# Side-chain replacements in a nanobody against a glycine cleavage system H protein

The target is the probable glycine cleavage system H protein from Candidatus Lokiarchaeota archaeon.

Target sequence: MLKVGEIEIPDDLKYSAKHQWAKVEGANIRIGITDFAKKQLKEIVFVEFISQVGDSIDASSDEPIATIESTKAVGEVFTPVSGEIVEINTSLEDDPDANLSDPYGNGWIFLIKPSSKDTDMGNLLDAAAYAEVVKKEL

Starting nanobody, numbered sequentially rather than by an antibody scheme: QVQLQESGGGLVQPGGSLRLSCAASGDTSRLSTWGWYRQSPGKQRELVATINSNGRTLHVYSVKGRFTISRENAKNAWYLQMNSLKPEDTGVYYCHASESWKPKSWGQGTQVTVSS

Modelled complex:
């Protein structure tokens, strides 16, 4: 577990510079927002799923796959990997702030069947590199 | 820095309509999200509706079908059309805008009162 101040960054995940994490789970990849992203938003009011189960998503797209609304800010979530969405965390519709307060566990957002797993995961940051992104943004 | 100004509030009877406007000035080039919150007496400020740069809208359940958010990019303006107004819609309505993951800029608020 890396830390930057109070920000937790698990060693075993991959990260985008846009504050998404990615975890390999067998043939699939689970994604969510980082502890840093959650702390930037403070109290979460609402999560909107833009992309749905069965949709194809592209890691190079400028279109978000979800938005996270708080009174402080709005966070647009982009996919770190290309593929097909196979599951959405519907608990975020009911109690988004409580679930996203555990961003690497209960706060997961999408489960993705990747189309180019090794390439996309290889393009992501490890925890040490992501920690440097966080330090620059503090 | 972005400055926001609401207009269009007022007193209206139940079942009536109002159209709120928000105008932005200053450095608007990085904005990507726009919206409206409201605050009823004794309550916290709550989300009403949002729109993004792709034109995607979201309306909370309590206003869905009655309120419509829209945006006019050429004028740096967005609107809340409020139909079938109810006494429960009474409050101060605040517009906001922001760049993604960055703090919202807020207007000063416009009063909406729905009363017979």
């Amino acid at each position: 577990m890396l830390k930057v101040g109070e920000i937790e960054i698990p060693d075993d995940l991959k990260y985008s510079a846009k504050h998404q994490w990615a975890k390999v789970e067998g043939a699939n990849i689970r994604i969510g927002i980082t502890d840093f992203a959650k702390k930037q938003l403070k109290e979460i009011v609402f999560v909107e799923f833009i992309s749905q189960v069965g949709d194809s998503i592209d890691a190079s797209s400028d279109e978000p796959i979800a938005t996270i609304e708080s009174t402080k800010a709005v966070g647009e979530v982009f996919t770190p990997v290309s593929g097909e969405i196979v599951e959405i965390n519907t608990s975020l519709e009911d109690d988004p702030d409580a679930n996203l307060s555990d961003p690497y566990g209960n706060g997961w957002i999408f489960l993705i069947k990747p189309s180019s797993k090794d390439t996309d995961m290889g393009n992501l940051l490890d925890a040490a590199a992501y920690a440097e992104v966080v330090k620059k943004e503090l | 820095q972005v400055q926001l100004q609401e207009s269009g509030g007022g007193l209206v009877q139940p079942g009536g309509s109002l159209r709120l406007s928000c105008a932005a000035s200053g450095d608007t080039s990085r904005l990507s999200t726009w919206g409206w919150y409201r605050q009823s007496p004794g309550k916290q400020r709550e989300l009403v509706a949002t729109i993004n740069s792709n034109g995607r809208t979201l309306h909370v359940y309590s206003v869905k079908g009655r309120f419509t958010i829209s945006r006019e990019n050429a004028k740096n303006a967005w609107y809340l059309q409020m139909n079938s107004l109810k006494p429960e819609d009474t409050g101060v309505y605040y517009c906001h805008a922001s760049e993604s993951w960055k703090p919202k800029s807020w207007g000063q608020g416009t009063q909406v009162t729905v009363s017979s």

All structures and binding outcomes here are computed predictions, and none has been checked by experiment.

## T50S+T57R+S100G+K102R

The first candidate combines T50S+T57R in CDR2 with S100G+K102R in CDR3, and it ranks far lower than the starting nanobody. It yields no reliable model of the complex, so only the old contacts offer clues.

Binder S100 rests against target E76 and hydrogen-bonds to its backbone, while the other replaced residues make little or no contact. Glycine removes that serine's hydroxyl and may loosen the loop, though the combination hides which replacement is responsible. The starting design remains the baseline.

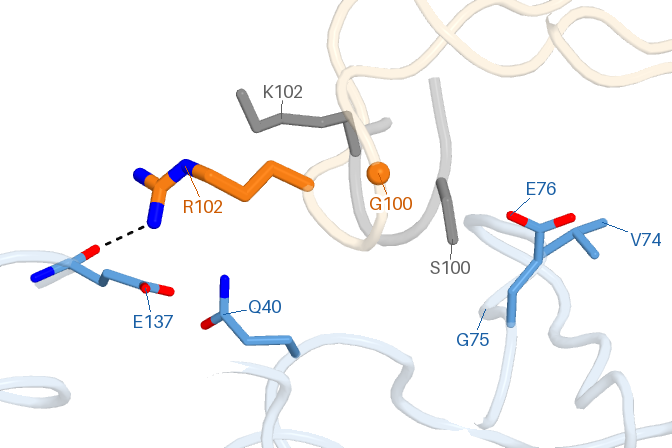
K102R and S100G near target Q40, V74, G75, E76 and E137, with old side chains in gray, new ones in orange and target residues in blue. Throughout, dashed lines are the polar contacts of just the one model drawn; the discussion ignores those that don't recur across predictions.

## R56H

With R56H in CDR2, the nanobody is predicted to bind more tightly. The arginine forms a salt bridge with target E48 and lies against target I50. Histidine hydrogen-bonds to E48 instead and packs against both residues.

A compact ring may fit this spot better than a long, flexible chain, even at the price of a charge pair. This candidate becomes the baseline.

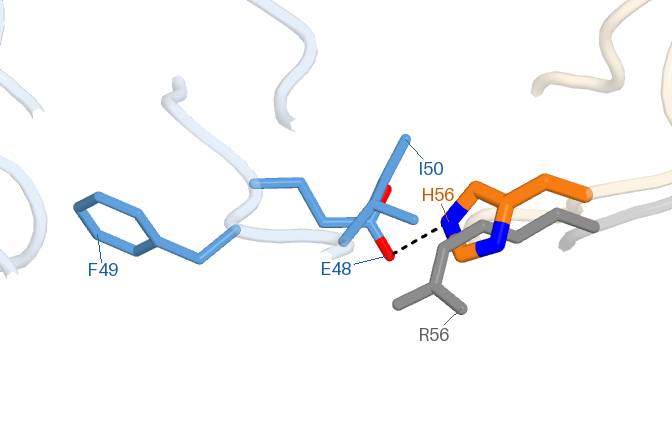
R56H beside target E48, F49 and I50.

## S32T+W34Y+E99P

S32T+W34Y+E99P ranks higher than the baseline. The replaced positions behave much as before: in CDR1, residue 32 keeps its hydrogen bond to target E76 and residue 34 has no lasting contact, while residue 99 in CDR3 only grazes target V74. Elsewhere, binder P103 settles against target K72, and binder Y37 loses its packing with target T71.

Proline restricts the backbone and might hold CDR3 in a useful shape, but its contribution is not isolated. All three replacements carry forward.

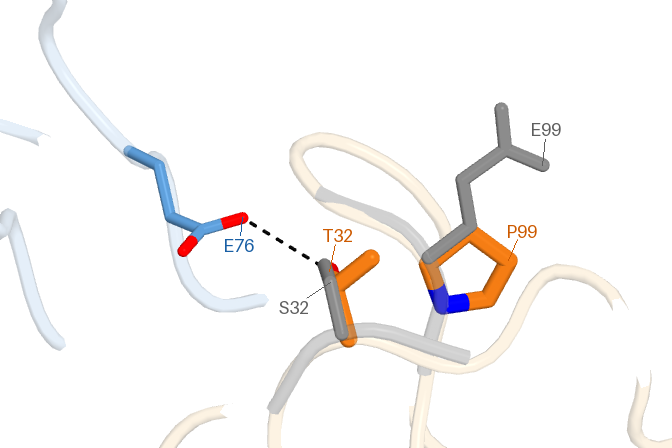
S32T and E99P, shown with target E76.

## T33L+N54R+K102G

Weaker binding is predicted for T33L+N54R+K102G. Binder R54 makes salt bridges to target E63 and E76, where asparagine only packs against E63. Leucine at 33 keeps threonine's target partners, V74 and E76, and position 102 stays peripheral.

Binder S100 gains a hydrogen bond to E76, but binder T32 loses its own, and P103 comes away from target K72. These losses, or a more flexible CDR3, may outweigh the added charge pairs. New salt bridges do not guarantee a better design, and the baseline stands.

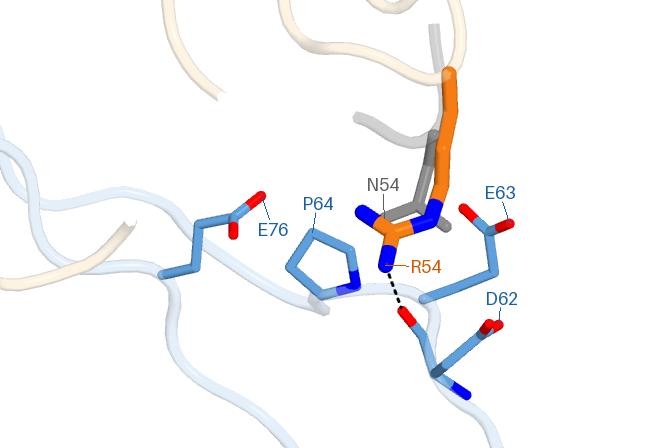
N54R with target D62, E63, P64 and E76.

## R30G+T32S+L58V+S100T

The candidate carrying R30G+T32S+L58V+S100T ranks higher. Binder position 30 has no persistent contact in either form, and the restored S32 still hydrogen-bonds to target E76. Valine at 58 covers target F46 and E48 as leucine does, and T100 preserves the hydrogen bond to the E76 backbone. Binder W101 gives up its contacts with E76.

These contacts do not explain the gain, and no single replacement can take the credit. All four enter the baseline.

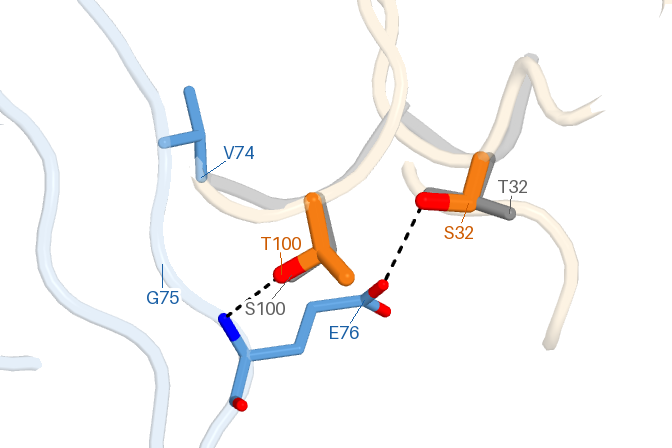
S100T and T32S alongside target V74, G75 and E76.

## S32V+P99L+K104R

S32V+P99L+K104R ranks far lower, and the nanobody cannot be placed on the target with confidence. In the baseline, binder K104 forms a salt bridge with target E69, hydrogen-bonds to the backbone of S70 and lies along the target loop from T71 to A73. Its own backbone also bonds to that of target K72.

Arginine keeps the charge, but its broad, flat tip may not fit this arrangement. Valine also removes the hydroxyl at 32, and leucine releases the proline constraint at 99, so any of them could contribute. None is kept.

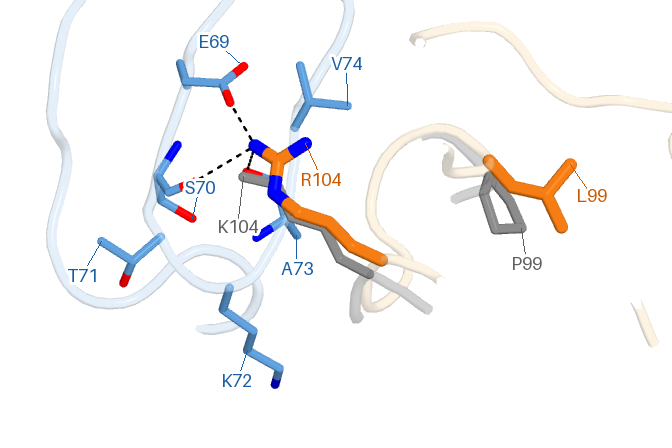
K104R and P99L with the target stretch from E69 to V74.

## T100R

T100R alone is predicted to bind much more weakly. Arginine forms a salt bridge with target E76 and reaches target F78, and binder W101 regains packing against E76. However, threonine's hydrogen bond to the E76 backbone disappears.

The likely lesson is that a short hydroxyl side chain fastening CDR3 to the target strand is worth more here than charge complementarity. The baseline keeps T100.

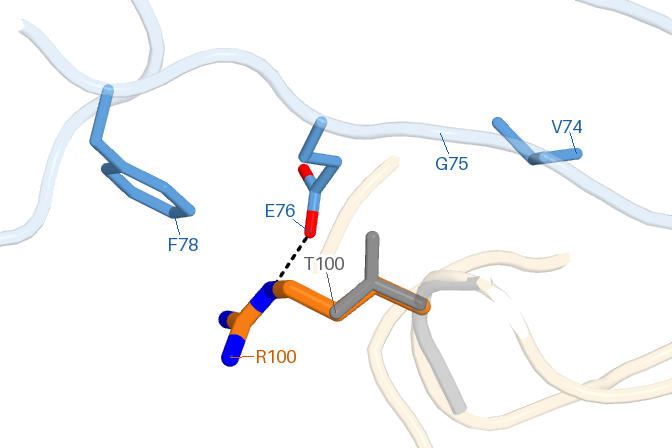
R100 replacing T100 near target V74, G75, E76 and F78.

## S32T+S98I+T100P+K104S

Together, S32T+S98I+T100P+K104S rank far below the baseline, with no trustworthy binding arrangement to inspect. Proline at binder position 100 has neither a hydroxyl nor a backbone NH to offer target E76. Serine at 104 is short and uncharged, so it cannot reproduce lysine's salt bridge to target E69.

Either is a plausible cause. T32 is tolerated in an earlier baseline, while the effect of enlarging S98, which just brushes target V74, is unknown. The candidate is dropped.

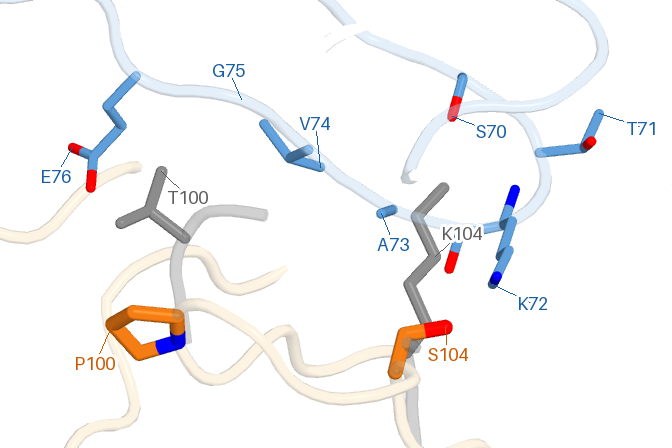
K104S and T100P, overlaid on the earlier design's pose, with target S70 through E76.

## P103L

The CDR3 replacement P103L ranks lower. Leucine lies against target K72 just as proline does, and packing even appears between binder Y37 and target T71, and between binder W101 and target H19.

The contacts therefore do not account for the decline. Proline's ring may support the loop shape between binder W101 and K104, and it stays in the baseline.

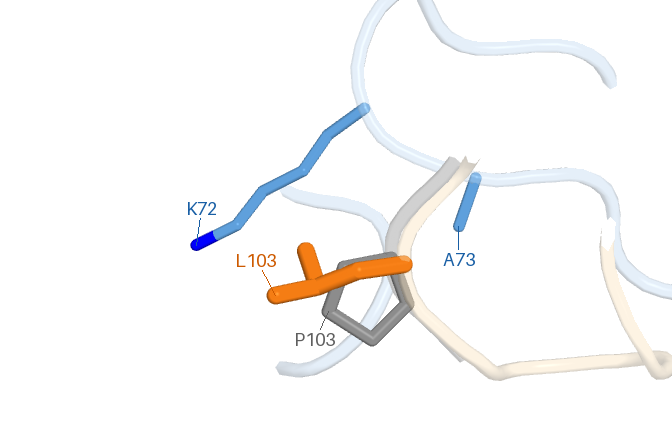
P103L next to target K72 and A73.

## T100I

Predicted binding is much weaker with T100I. Isoleucine is branched like threonine and still touches target E76, but it lacks the hydroxyl and loses the hydrogen bond to that residue's backbone. Binder S32 and T33 also lose their contacts with E76, and W101 leaves target I33, although Y37 picks up target T71.

Isoleucine and arginine differ greatly, yet both forfeit the same hydrogen bond, which strengthens the inference that it matters. T100 is retained.

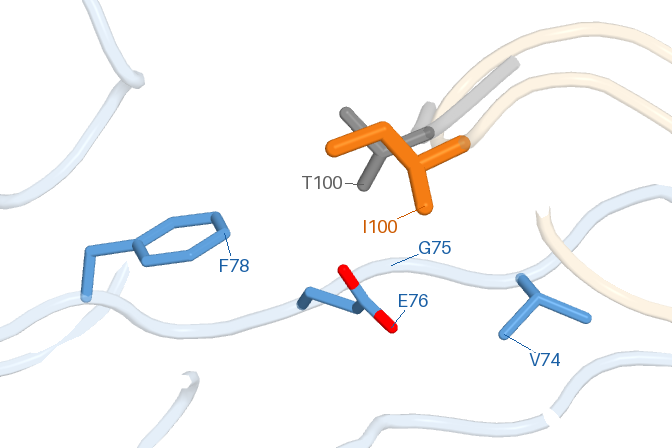
T100I with target V74, G75, E76 and F78.

## T33V

T33V in CDR1 ranks about level with the baseline. Valine has nearly the shape of threonine and keeps the packing against target V74 and E76, while binder W101 gains a hydrogen bond to the E76 backbone.

Unlike the hydroxyl at binder position 100, the one at 33 appears dispensable. With no clear gain, the baseline is unchanged.

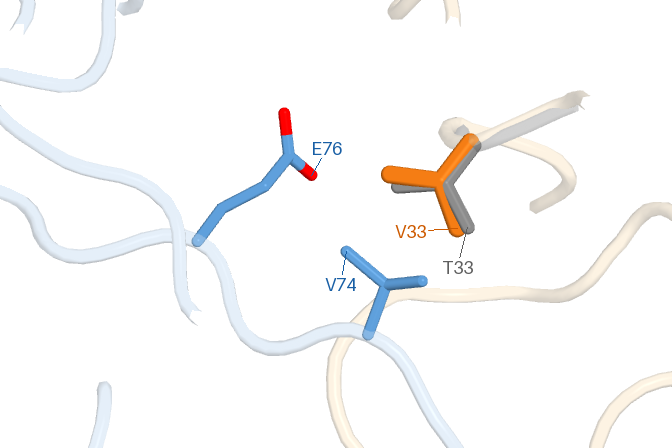
T33V beside target V74 and E76.

## T33D

Predicted binding is essentially unchanged by T33D. Aspartate still packs against target V74 and E76, though it brings a negative charge close to that glutamate. Binder S32 loses its hydrogen bond to E76, while W101 gains packing there and a hydrogen bond to its backbone.

These shifts may offset each other, leaving a small side chain acceptable despite its charge. The baseline keeps T33.

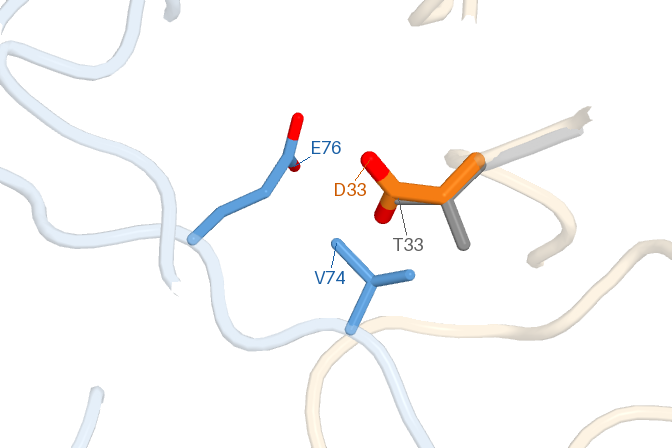
T33D near target V74 and E76.

## T50S

On its own, T50S ranks about the same as the baseline. Either side chain only skims target E69, and the loss of packing between binder K104 and target T71 carries no evident cost.

This suggests that T50S is not the main problem in the first candidate, although the surrounding sequence now differs. It is not carried forward.

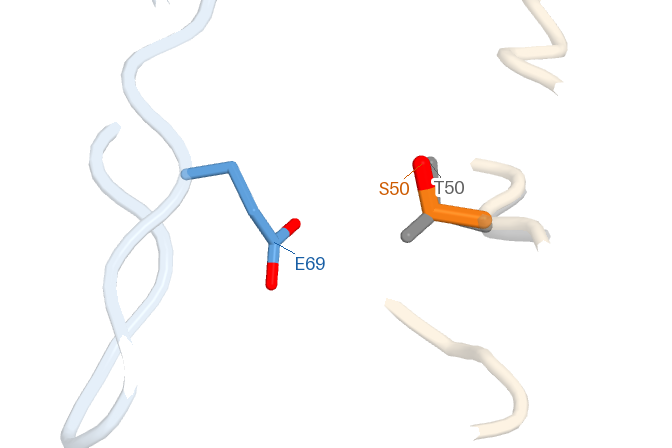
T50S shown with target E69.

## T50G+H96W+K102M

The combination T50G+H96W+K102M is predicted to bind more weakly. Tryptophan at binder position 96 reaches target V74, where histidine has no stable contact. Glycine at 50 loses the faint touch on target E69, methionine at 102 stays at the margin, and binder K104 no longer packs against target T71.

That last change also occurs with T50S, so it is unlikely to explain the result alone. The bulky tryptophan, the flexible glycine or the lost positive charge could each play a part. The baseline stays as it is.

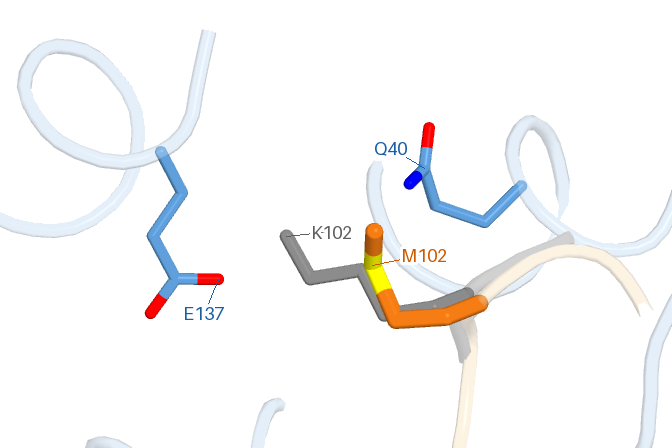
K102M with target Q40 and E137.

## T33R

T33R ranks far lower than the baseline. Arginine keeps contact with target V74 but trades E76 for target T67, forming no salt bridge with the glutamate. Binder N54 gains a hydrogen bond to the backbone of target D62, and K104 loses its packing against target T71.

Since threonine, valine and aspartate all serve about equally, arginine is probably too long for this site. The replacement is discarded.

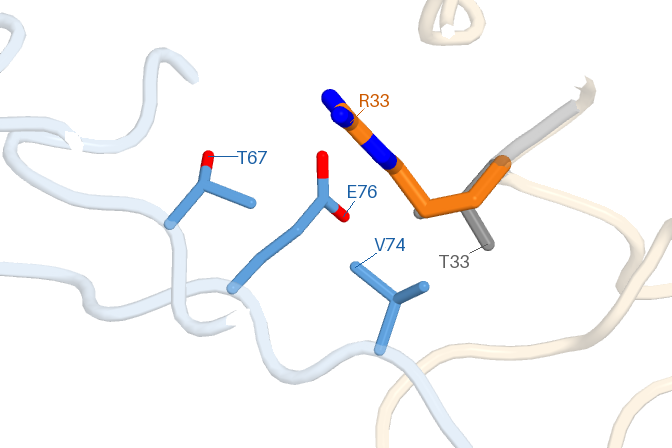
T33R among target T67, V74 and E76.

## T100S

Returning to serine with T100S makes little difference to the ranking. Serine preserves both the packing against target E76 and the hydrogen bond to its backbone, and binder W101 recovers its own E76 contacts.

This fits the view that a small hydroxyl side chain is what counts, and suggests that S100T alone does not explain the earlier gain it accompanies. T100 remains in the baseline.

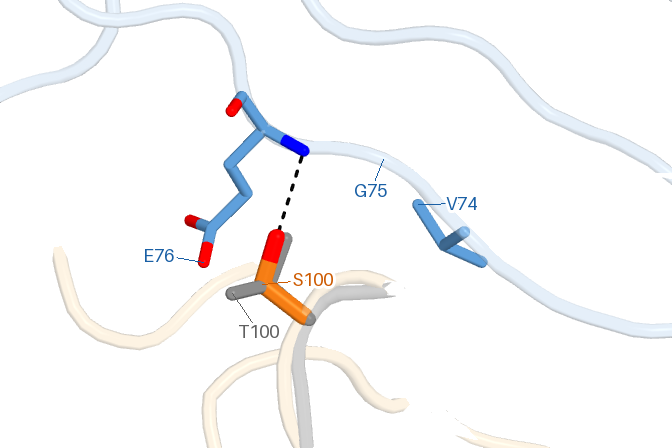
T100S alongside target V74, G75 and E76.

## V58Q

The V58Q candidate is predicted to bind about as tightly as the baseline. Glutamine rests against target F46 and E48 as valine does, perhaps using its methylene groups in place of valine's nonpolar branches. The position appears to tolerate a polar tip, but V58 stays.

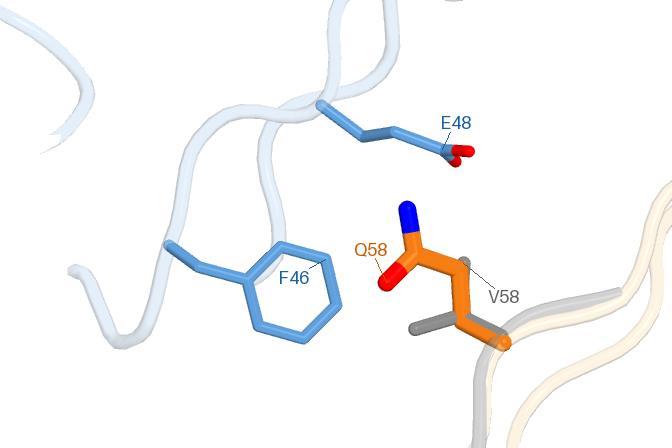
V58Q beside target F46 and E48.

## R30G+W34Y+R56H+L58V+E99P+S100T

The best design overall carries R30G+W34Y+R56H+L58V+E99P+S100T, with position 32 back at its original serine. It ranks far higher than the starting nanobody, and its interface is predicted with confidence.

Final sequence: QVQLQESGGGLVQPGGSLRLSCAASGDTSGLSTYGWYRQSPGKQRELVATINSNGHTVHVYSVKGRFTISRENAKNAWYLQMNSLKPEDTGVYYCHASPTWKPKSWGQGTQVTVSS

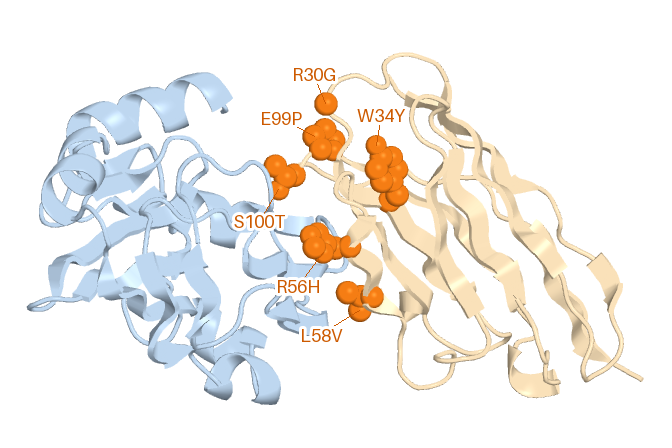
The whole final complex, with the target in pale blue, the binder in pale orange and side chains that differ from the start as orange spheres.

## What the predictions favor

The predictions favor an interface built around CDR3. Binder position 100 does best with serine or threonine, which hydrogen-bond to the backbone of target E76. Binder W101 sets its large ring against target I33, A37, L41 and G75 and pairs backbones with V74, though no candidate tests replacing it. Proline is preferred to leucine at 103. K104 ties target E69 to the adjoining loop, and both candidates that replace it, always alongside other changes, rank far lower.

Around this core, binder S32 hydrogen-bonds to target E76, and position 33 suits a small side chain against target V74 and E76. Framework Y37 and L47 meet target E69, and binder N54 rests on target E63. Histidine is favored over arginine at 56, where the final model retains only its packing against target I50. Valine or glutamine at 58 can cover target F46 and E48.

The predictions argue against losing the hydroxyl at 100, putting a long side chain at 33, or adding arginine simply because a glutamate is nearby. On this acidic surface, they favor compact fit and preserved hydrogen bonds to the target backbone over extra salt bridges.